# A Minibinder Against a Bacterial HicB-like Antitoxin

The surface that this binder covers has an exposed β-strand edge, a helix with a nonpolar patch between charged ends, and an acidic loop to one side. It belongs to the target, a bacterial protein containing a HicB-like antitoxin domain. The binder is a minibinder of 92 residues.

Target sequence: MLPFEVHLFYSEEDEGFIATVHELAGCSAFGKTAEEALKEVEVAAKLWIQAAKKEKREIPEPIMSKKFSGKFALRMPKELHRELERESKEQGVSLNQWILFKLAYEKPIPIFKKRRAA

Starting binder sequence: SMLEELIKRFNLRFVDEDEEYKTYRSELEIEGKEFVANLTVGKDNKPLAYDIRDKADKSPIYYFVGISNFDADEIEEIRKMLIRKMKRILRQ

A model of the two together, with the target as the first chain:
């Protein structure tokens, strides 16, 4: 089986374990135990992939094998740009390094609803 | 058989088969929107997976759930659970 990202958690609402396959839309399984949910999600993933091939849908690339360049274009308000430039000079680093520093120190914003709904 | 029972309970119709699997389908209306649901079974007629998709564009798969180790009553309860989750999504 390709190394897809599997998420396993206990659902109090459903009174059981749920396993989901991150890359495969809607692919999930339920079980009273974690082992049952993991076994069922493997069955579901196999069938998901075979259905996709039959329907000529693309099979997603596992997230662990995706390549990222680490480059993108960012646009921002002029005042923010000026502030960041001033701060970076005060700290003795490049604008890029200063932005990376600020991003690395911010607390993550919780992700909700997007992964459990279409 | 379990397959015959699910066909009756879920109002399924045979759609297609290949070398490994058979597919049965029903149409679903949830909160005024139309979906299709498929039951995938093996050649021995063992239920293996149940999915719910958009009727117009089957690529948006909302649920694709493994059911290979459940009996008909358990599969019916799983289906009810999925429909409840769909209702919540559609009501937002």
């Amino acid at each position: 089986m390709l190394p897809f990202e599997v998420h396993l958690f206990y659902s109090e609402e459903d009174e059981g374990f749920i396993a989901t396959v991150h890359e495969l839309a809607g692919c999930s399984a339920f079980g009273k135990t974690a082992e049952e949910a993991l076994k069922e999600v493997e069955v579901a993933a196999k069938l998901w992939i075979q259905a996709a091939k039959k329907e000529k849908r693309e099979i997603p690339e596992p997230i662990m094998s995706k390549k990222f360049s680490g480059k993108f274009a960012l646009r921002m308000p002029k005042e923010l740009h000026r502030e960041l430039e001033r701060e970076s000079k005060e700290q003795g680093v490049s604008l890029n390094q200063w932005i990376l520093f600020k991003l690395a120190y911010e607390k993550p914003i919780p992700i909700f609803k997007k992964r459990r709904a279409a | 058989s379990m397959l015959e029972e699910l066909i009756k309970r879920f109002n399924l119709r045979f759609v297609d088969e290949d070398e490994e699997y058979k597919t049965y389908r029903s149409e679903l209306e949830i909160e005024g929107k139309e979906f299709v649901a498929n039951l995938t079974v093996g050649k021995d007629n063992k239920p293996l997976a149940y999915d719910i998709r958009d009727k117009a564009d089957k690529s948006p798969i909302y649920y694709f759930v493994g059911i290979s180790n459940f009996d008909a009553d358990e599969i019916e309860e799983i289906r009810k659970m999925l429909i409840r989750k769909m209702k919540r999504i559609l009501r937002q």

All structures and changes in binding described here are computed predictions, not laboratory observations. Each candidate is made from the running best, initially the starting design, and compared with it.

## The target helix and the strand edge

The first candidate carries D16E, in the binder's first strand, and its predicted affinity stands level with that of the running best. D16 forms a salt bridge with target K54, and the longer glutamate does the same, so the flexible lysine appears to accept either reach. Binder T40 also comes to rest against target L47. The substitution is not retained.

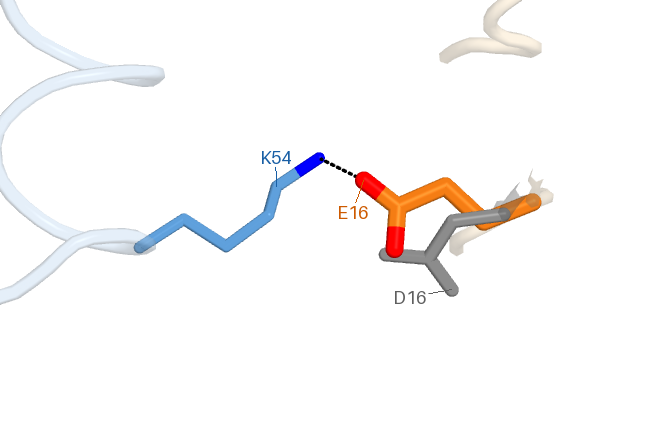
D16E beside target K54, with the old side chain in gray, the new one in orange and target residues in blue. In every panel, a dashed line is a polar contact in that particular model; the text follows the consensus of the predictions, so the two can differ.

Given F64I, in the fifth strand, the candidate is expected to fall far short of the running best. Binder F64 pairs its backbone with target G26 and S28 while its ring lies against A44, L47 and W48. Isoleucine keeps that pairing but trades A44 for C27. Binder G66 loses its backbone hydrogen bond to target S28, and binder L48 leaves target L47. New packing by binder T40, F70 and M81 does not compensate, suggesting that a smaller, β-branched side chain fits this site poorly.

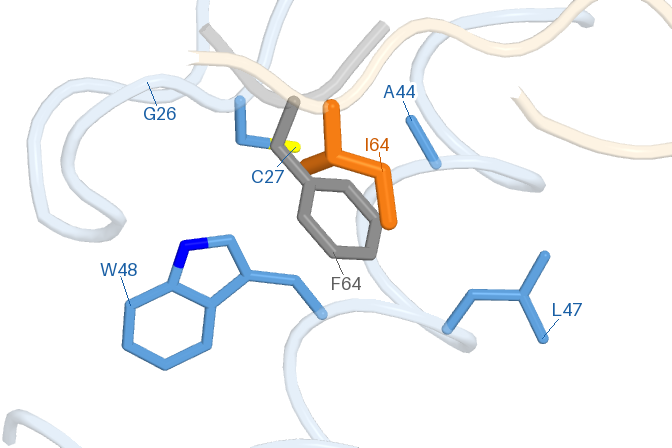
F64I among target G26, C27, A44, L47 and W48.

With L48V in place in the fourth strand, modelled binding is weaker than for the running best. Leucine and valine each touch target L47, but binder Y21 no longer rests on target Q50. The shorter valine may support the packing along the target helix less well.

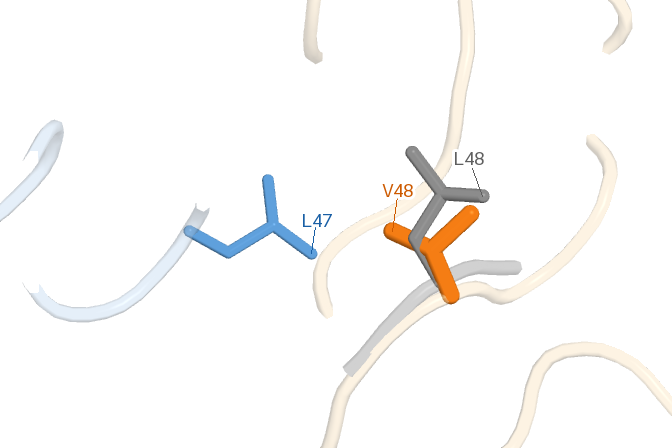
L48V next to target L47.

Swapping in I67Y and K85Y together is predicted to leave a much weaker binder. In the running best, the backbone of binder loop residue I67 hydrogen-bonds to target E40, and K85, in the binder's second helix, forms a salt bridge with target D14. The candidate cannot be placed reliably on the target, so its contacts are unknown. Tyrosine cannot supply lysine's charge, but the effects of the two substitutions are inseparable.

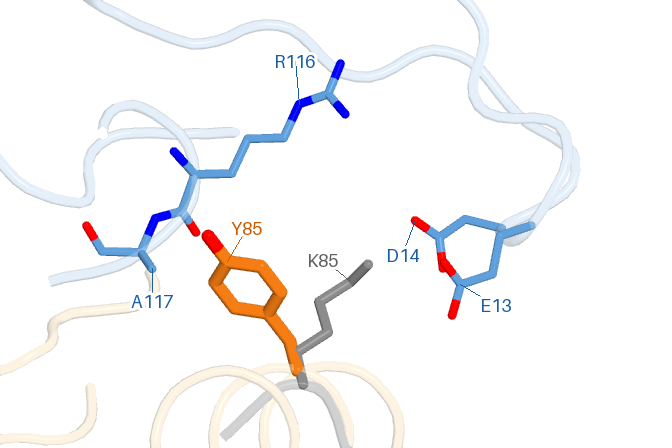
K85Y, with the candidate laid onto the earlier design's pose, near target E13, D14, R116 and A117.

Computed affinity after Y63Q, in the fifth strand, stands below that of the running best. Either side chain only grazes target G26. Elsewhere, binder F70 loses its packing on target E40, while binder T40 gains contact with target L47. The direct contact explains little; the aromatic ring may instead help to steady the binder strand that pairs with the target.

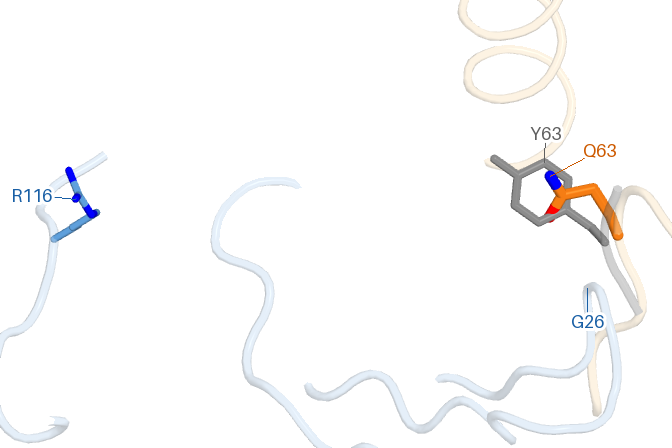
Y63Q with target G26 and R116.

Given E17D and F64H, the candidate is expected to bind far less well than the running best. Binder E17 lightly brushes target K54, whereas aspartate makes no lasting contact. Histidine preserves the backbone pairing and packing of F64 and adds hydrogen bonds to the target backbone at A44 and W48. Burying a polar ring in a nonpolar patch may cost more than these bonds repay, although E17D could share the responsibility.

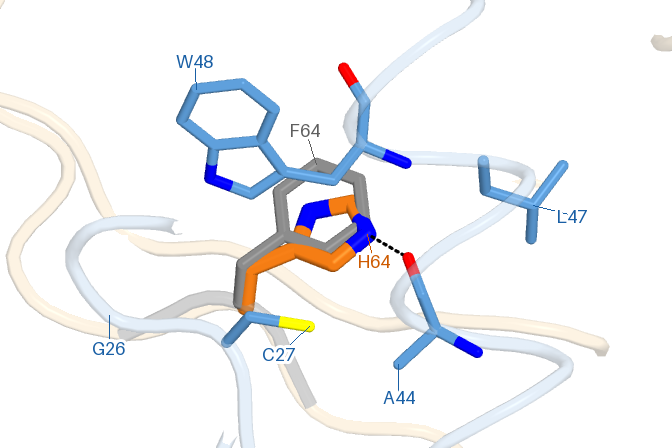
F64H among target G26, C27, A44, L47 and W48.

## The loop and sheet of the binder

With F70K in place, in the loop after the fifth strand, predicted binding is stronger than for the running best. Phenylalanine lies against target E40, a nonpolar ring on an acidic surface. Lysine instead forms a salt bridge with target E36 and a hydrogen bond to the backbone of target F30. Its charged tip probably complements this end of the helix better. F70K is carried forward in the new running best.

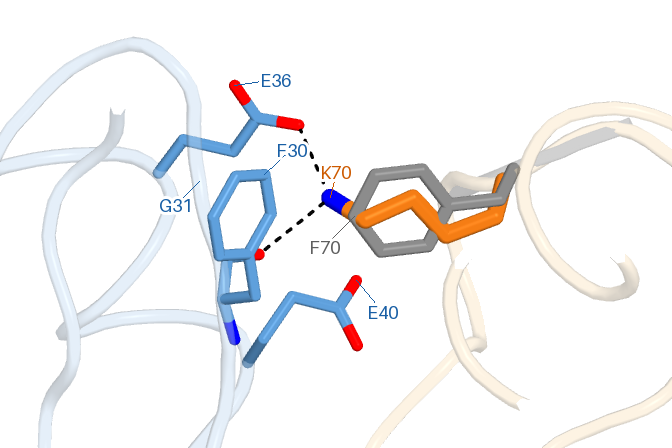
F70K with target F30, G31, E36 and E40.

Swapping in F64L is expected to weaken binding. Like phenylalanine, leucine pairs with target G26 and S28 and touches A44, L47 and W48. Binder L48 loses contact with target L47, while binder T40 and S68 gain packing on target L47 and V43, respectively. Reaching the same neighbours need not mean fitting them equally well, and leucine probably covers the patch less fully than a broad, flat ring.

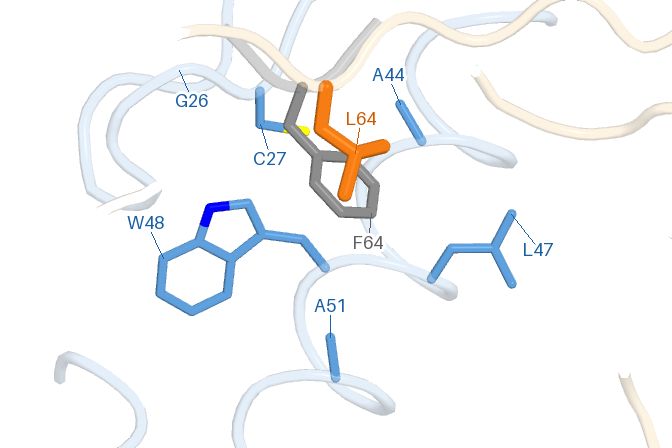
F64L among target G26, C27, A44, L47, W48 and A51.

Predicted affinity after L48W and Y62V stands far below that of the running best. Beforehand, binder L48 rests on target L47 and binder Y62 scarcely reaches target G26; afterwards, no dependable bound arrangement emerges. Tryptophan may be too bulky here, or valine may deprive the fifth strand of support. Neither substitution is tested alone.

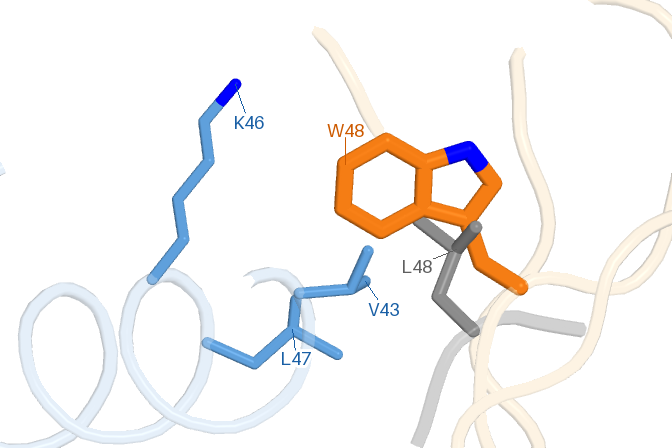
L48W near target V43, K46 and L47.

Given R53L and V65I, the candidate is expected to fall well short of the running best, with a large loss of binding. R53, in the binder's fourth strand, forms a salt bridge with target E55 while lying near the like charge of target R57. Leucine has no persistent contact with the target. At binder position 65, isoleucine packs against target S28, where valine only skims S28, A29 and A44. The lost salt bridge is a plausible cause, but this pair does not isolate it.

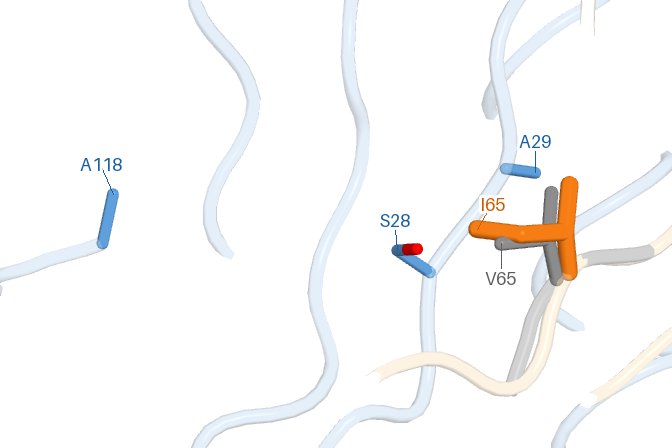
V65I with target S28, A29 and A118.

With F64I in place, now alongside K70, modelled binding is again much weaker than for the running best. Isoleucine once more contacts target C27 instead of A44, and binder L48 once more parts from target L47. A new salt bridge between binder R84 and target D14 does not offset the change. The same result in two backgrounds supports the inference that shape matters at position 64.

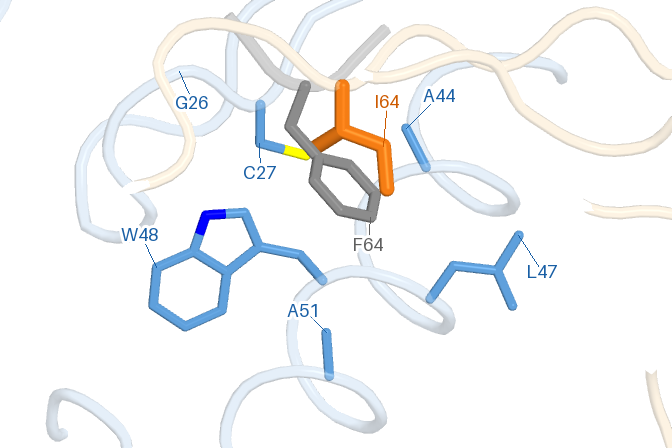
F64I among target G26, C27, A44, L47, W48 and A51.

Swapping in R53T alone is predicted to leave a far weaker binder. The short, neutral threonine loses the salt bridge to target E55 and finds no steady partner in its place. Arginine's attraction to E55 thus appears to outweigh any repulsion from target R57, a reading that also fits the candidate containing R53L.

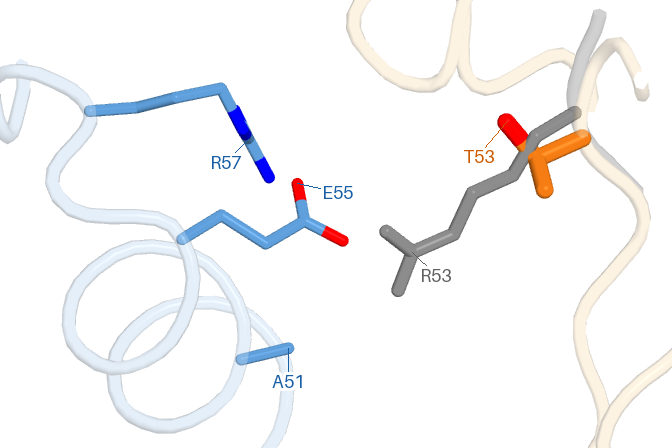
R53T with target A51, E55 and R57.

## The flanks of the paired strands

Computed affinity after F10L and Y63F stands above that of the running best. Position 10, in the binder's first helix, has no stable target contact before or after, and position 63 still only grazes target G26. The contacts do not explain the gain. Packing within the binder may change favorably, but neither substitution can be credited separately. Both join F70K in the running best.

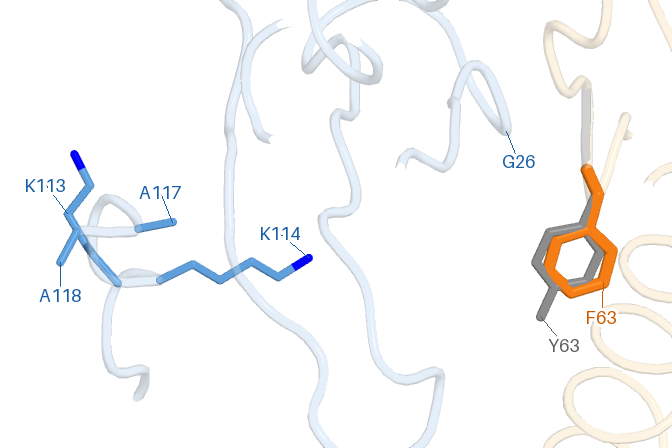
Y63F with target G26, K113, K114, A117 and A118.

Given K58D, in a binder loop, the candidate is expected roughly to equal the running best. Lysine makes marginal contact with target R57. An aspartate could in principle attract that arginine, but it settles on no target residue, so the charge here seems to matter little. K58 stays.

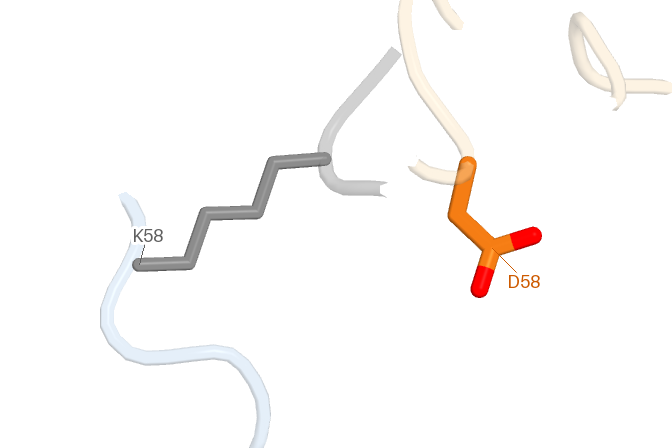
K58D, with the old binder laid onto the new pose and no target residue close enough to be drawn.

With T40Y in place in the third strand, predicted binding is stronger than for the running best. Threonine just reaches target L47, whereas tyrosine packs against it. Binder Y21 also gains contact with target A51, although binder L48 gives up its own contact with L47. The larger aromatic side chain probably covers this nonpolar part of the helix more completely. T40Y is carried forward.

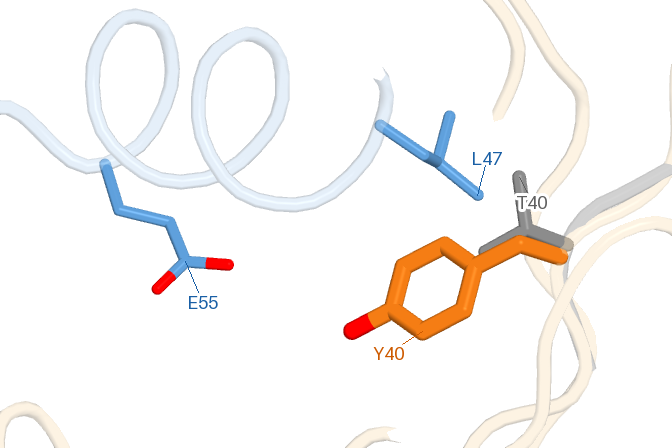
T40Y with target L47 and E55.

Swapping in K85E is expected to leave a weaker binder. The salt bridge from binder K85 to target D14 disappears, and the glutamate sits near the like charge of target E13. Binder R84 takes up salt bridges with E13 and D14, and binder M81 meets target F30, which may soften the loss. The acidic loop nevertheless seems to prefer a positive partner at position 85.

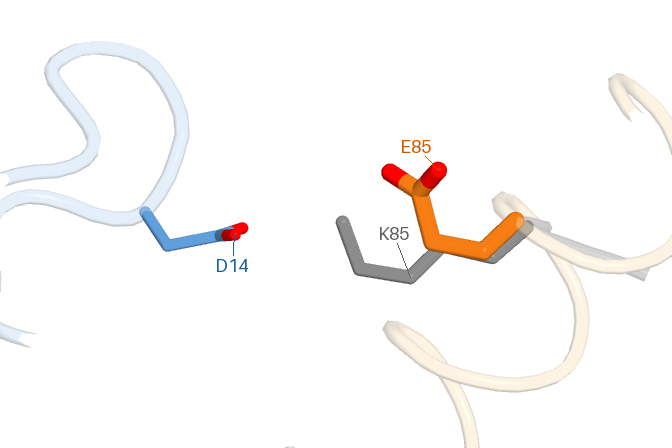
K85E beside target D14.

Predicted affinity after F63E stands far below that of the running best. Both residues make only glancing contact with target G26, so the interface offers no direct explanation. Together with Y63Q, the result suggests that this binder position needs a large, mostly nonpolar side chain, perhaps to support the fold, and tolerates a negative charge especially poorly.

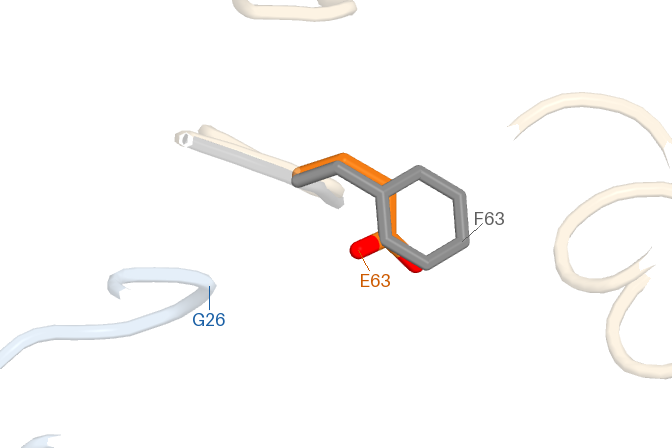
F63E beside target G26.

Given E20Y and V65P, the candidate is expected to fall far short of the running best. Binder loop residue E20 hydrogen-bonds to target Q50 and lies against it, while binder V65 lightly touches target S28 and A29. The candidate's placement is too uncertain to assign new contacts. Proline lacks an amide hydrogen and restricts the backbone, so it could distort the pairing strand between binder F64 and G66, although E20Y may also contribute.

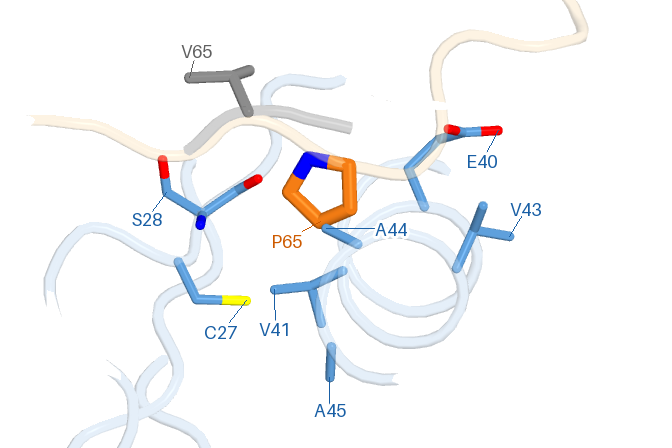
V65P, with the candidate laid onto the earlier design's pose, near target C27, S28, E40, V43 and A44.

## The interface as a whole

The best design overall carries F10L, T40Y, Y63F and F70K. It is predicted to bind far better than the starting design, and its interface is modelled with confidence.

Final binder sequence: SMLEELIKRLNLRFVDEDEEYKTYRSELEIEGKEFVANLYVGKDNKPLAYDIRDKADKSPIYFFVGISNKDADEIEEIRKMLIRKMKRILRQ

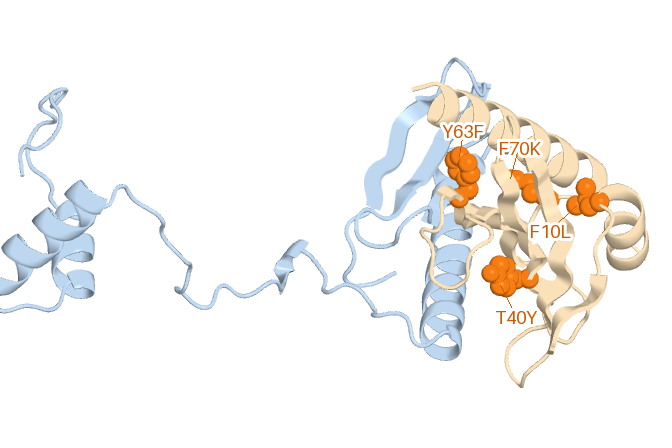
The whole final complex, with the target in pale blue, the binder in pale orange and the side chains that differ from the start as orange spheres.

The predictions favor a binder that pairs with the target's strand edge at G26 and S28, through the backbone of binder F64 and G66, and covers the neighbouring helix with aromatic rings. Phenylalanine at binder position 64 suits target A44, L47 and W48, and tyrosines at binder positions 21 and 40 extend the cover around L47. An aromatic residue is also preferred at binder position 63, despite its slight contact.

Around this centre, the predictions favor complementary charges. Binder K70 meets target E36, R53 meets E55, and K85 and R88 meet D14 and E13, while the acidic binder residues D16 and D18 face target K54. Binder S68 and N69 add hydrogen bonds to target E40, as does binder E20 to target Q50.

The changes to avoid, on the same computed evidence, are aliphatic replacements for binder F64, glutamine or glutamate at position 63, valine at 48, loss of the arginine at 53 and a negative charge at 85. Histidine at 64, tryptophan at 48 and proline at 65 are also suspect, although each is seen only alongside another substitution.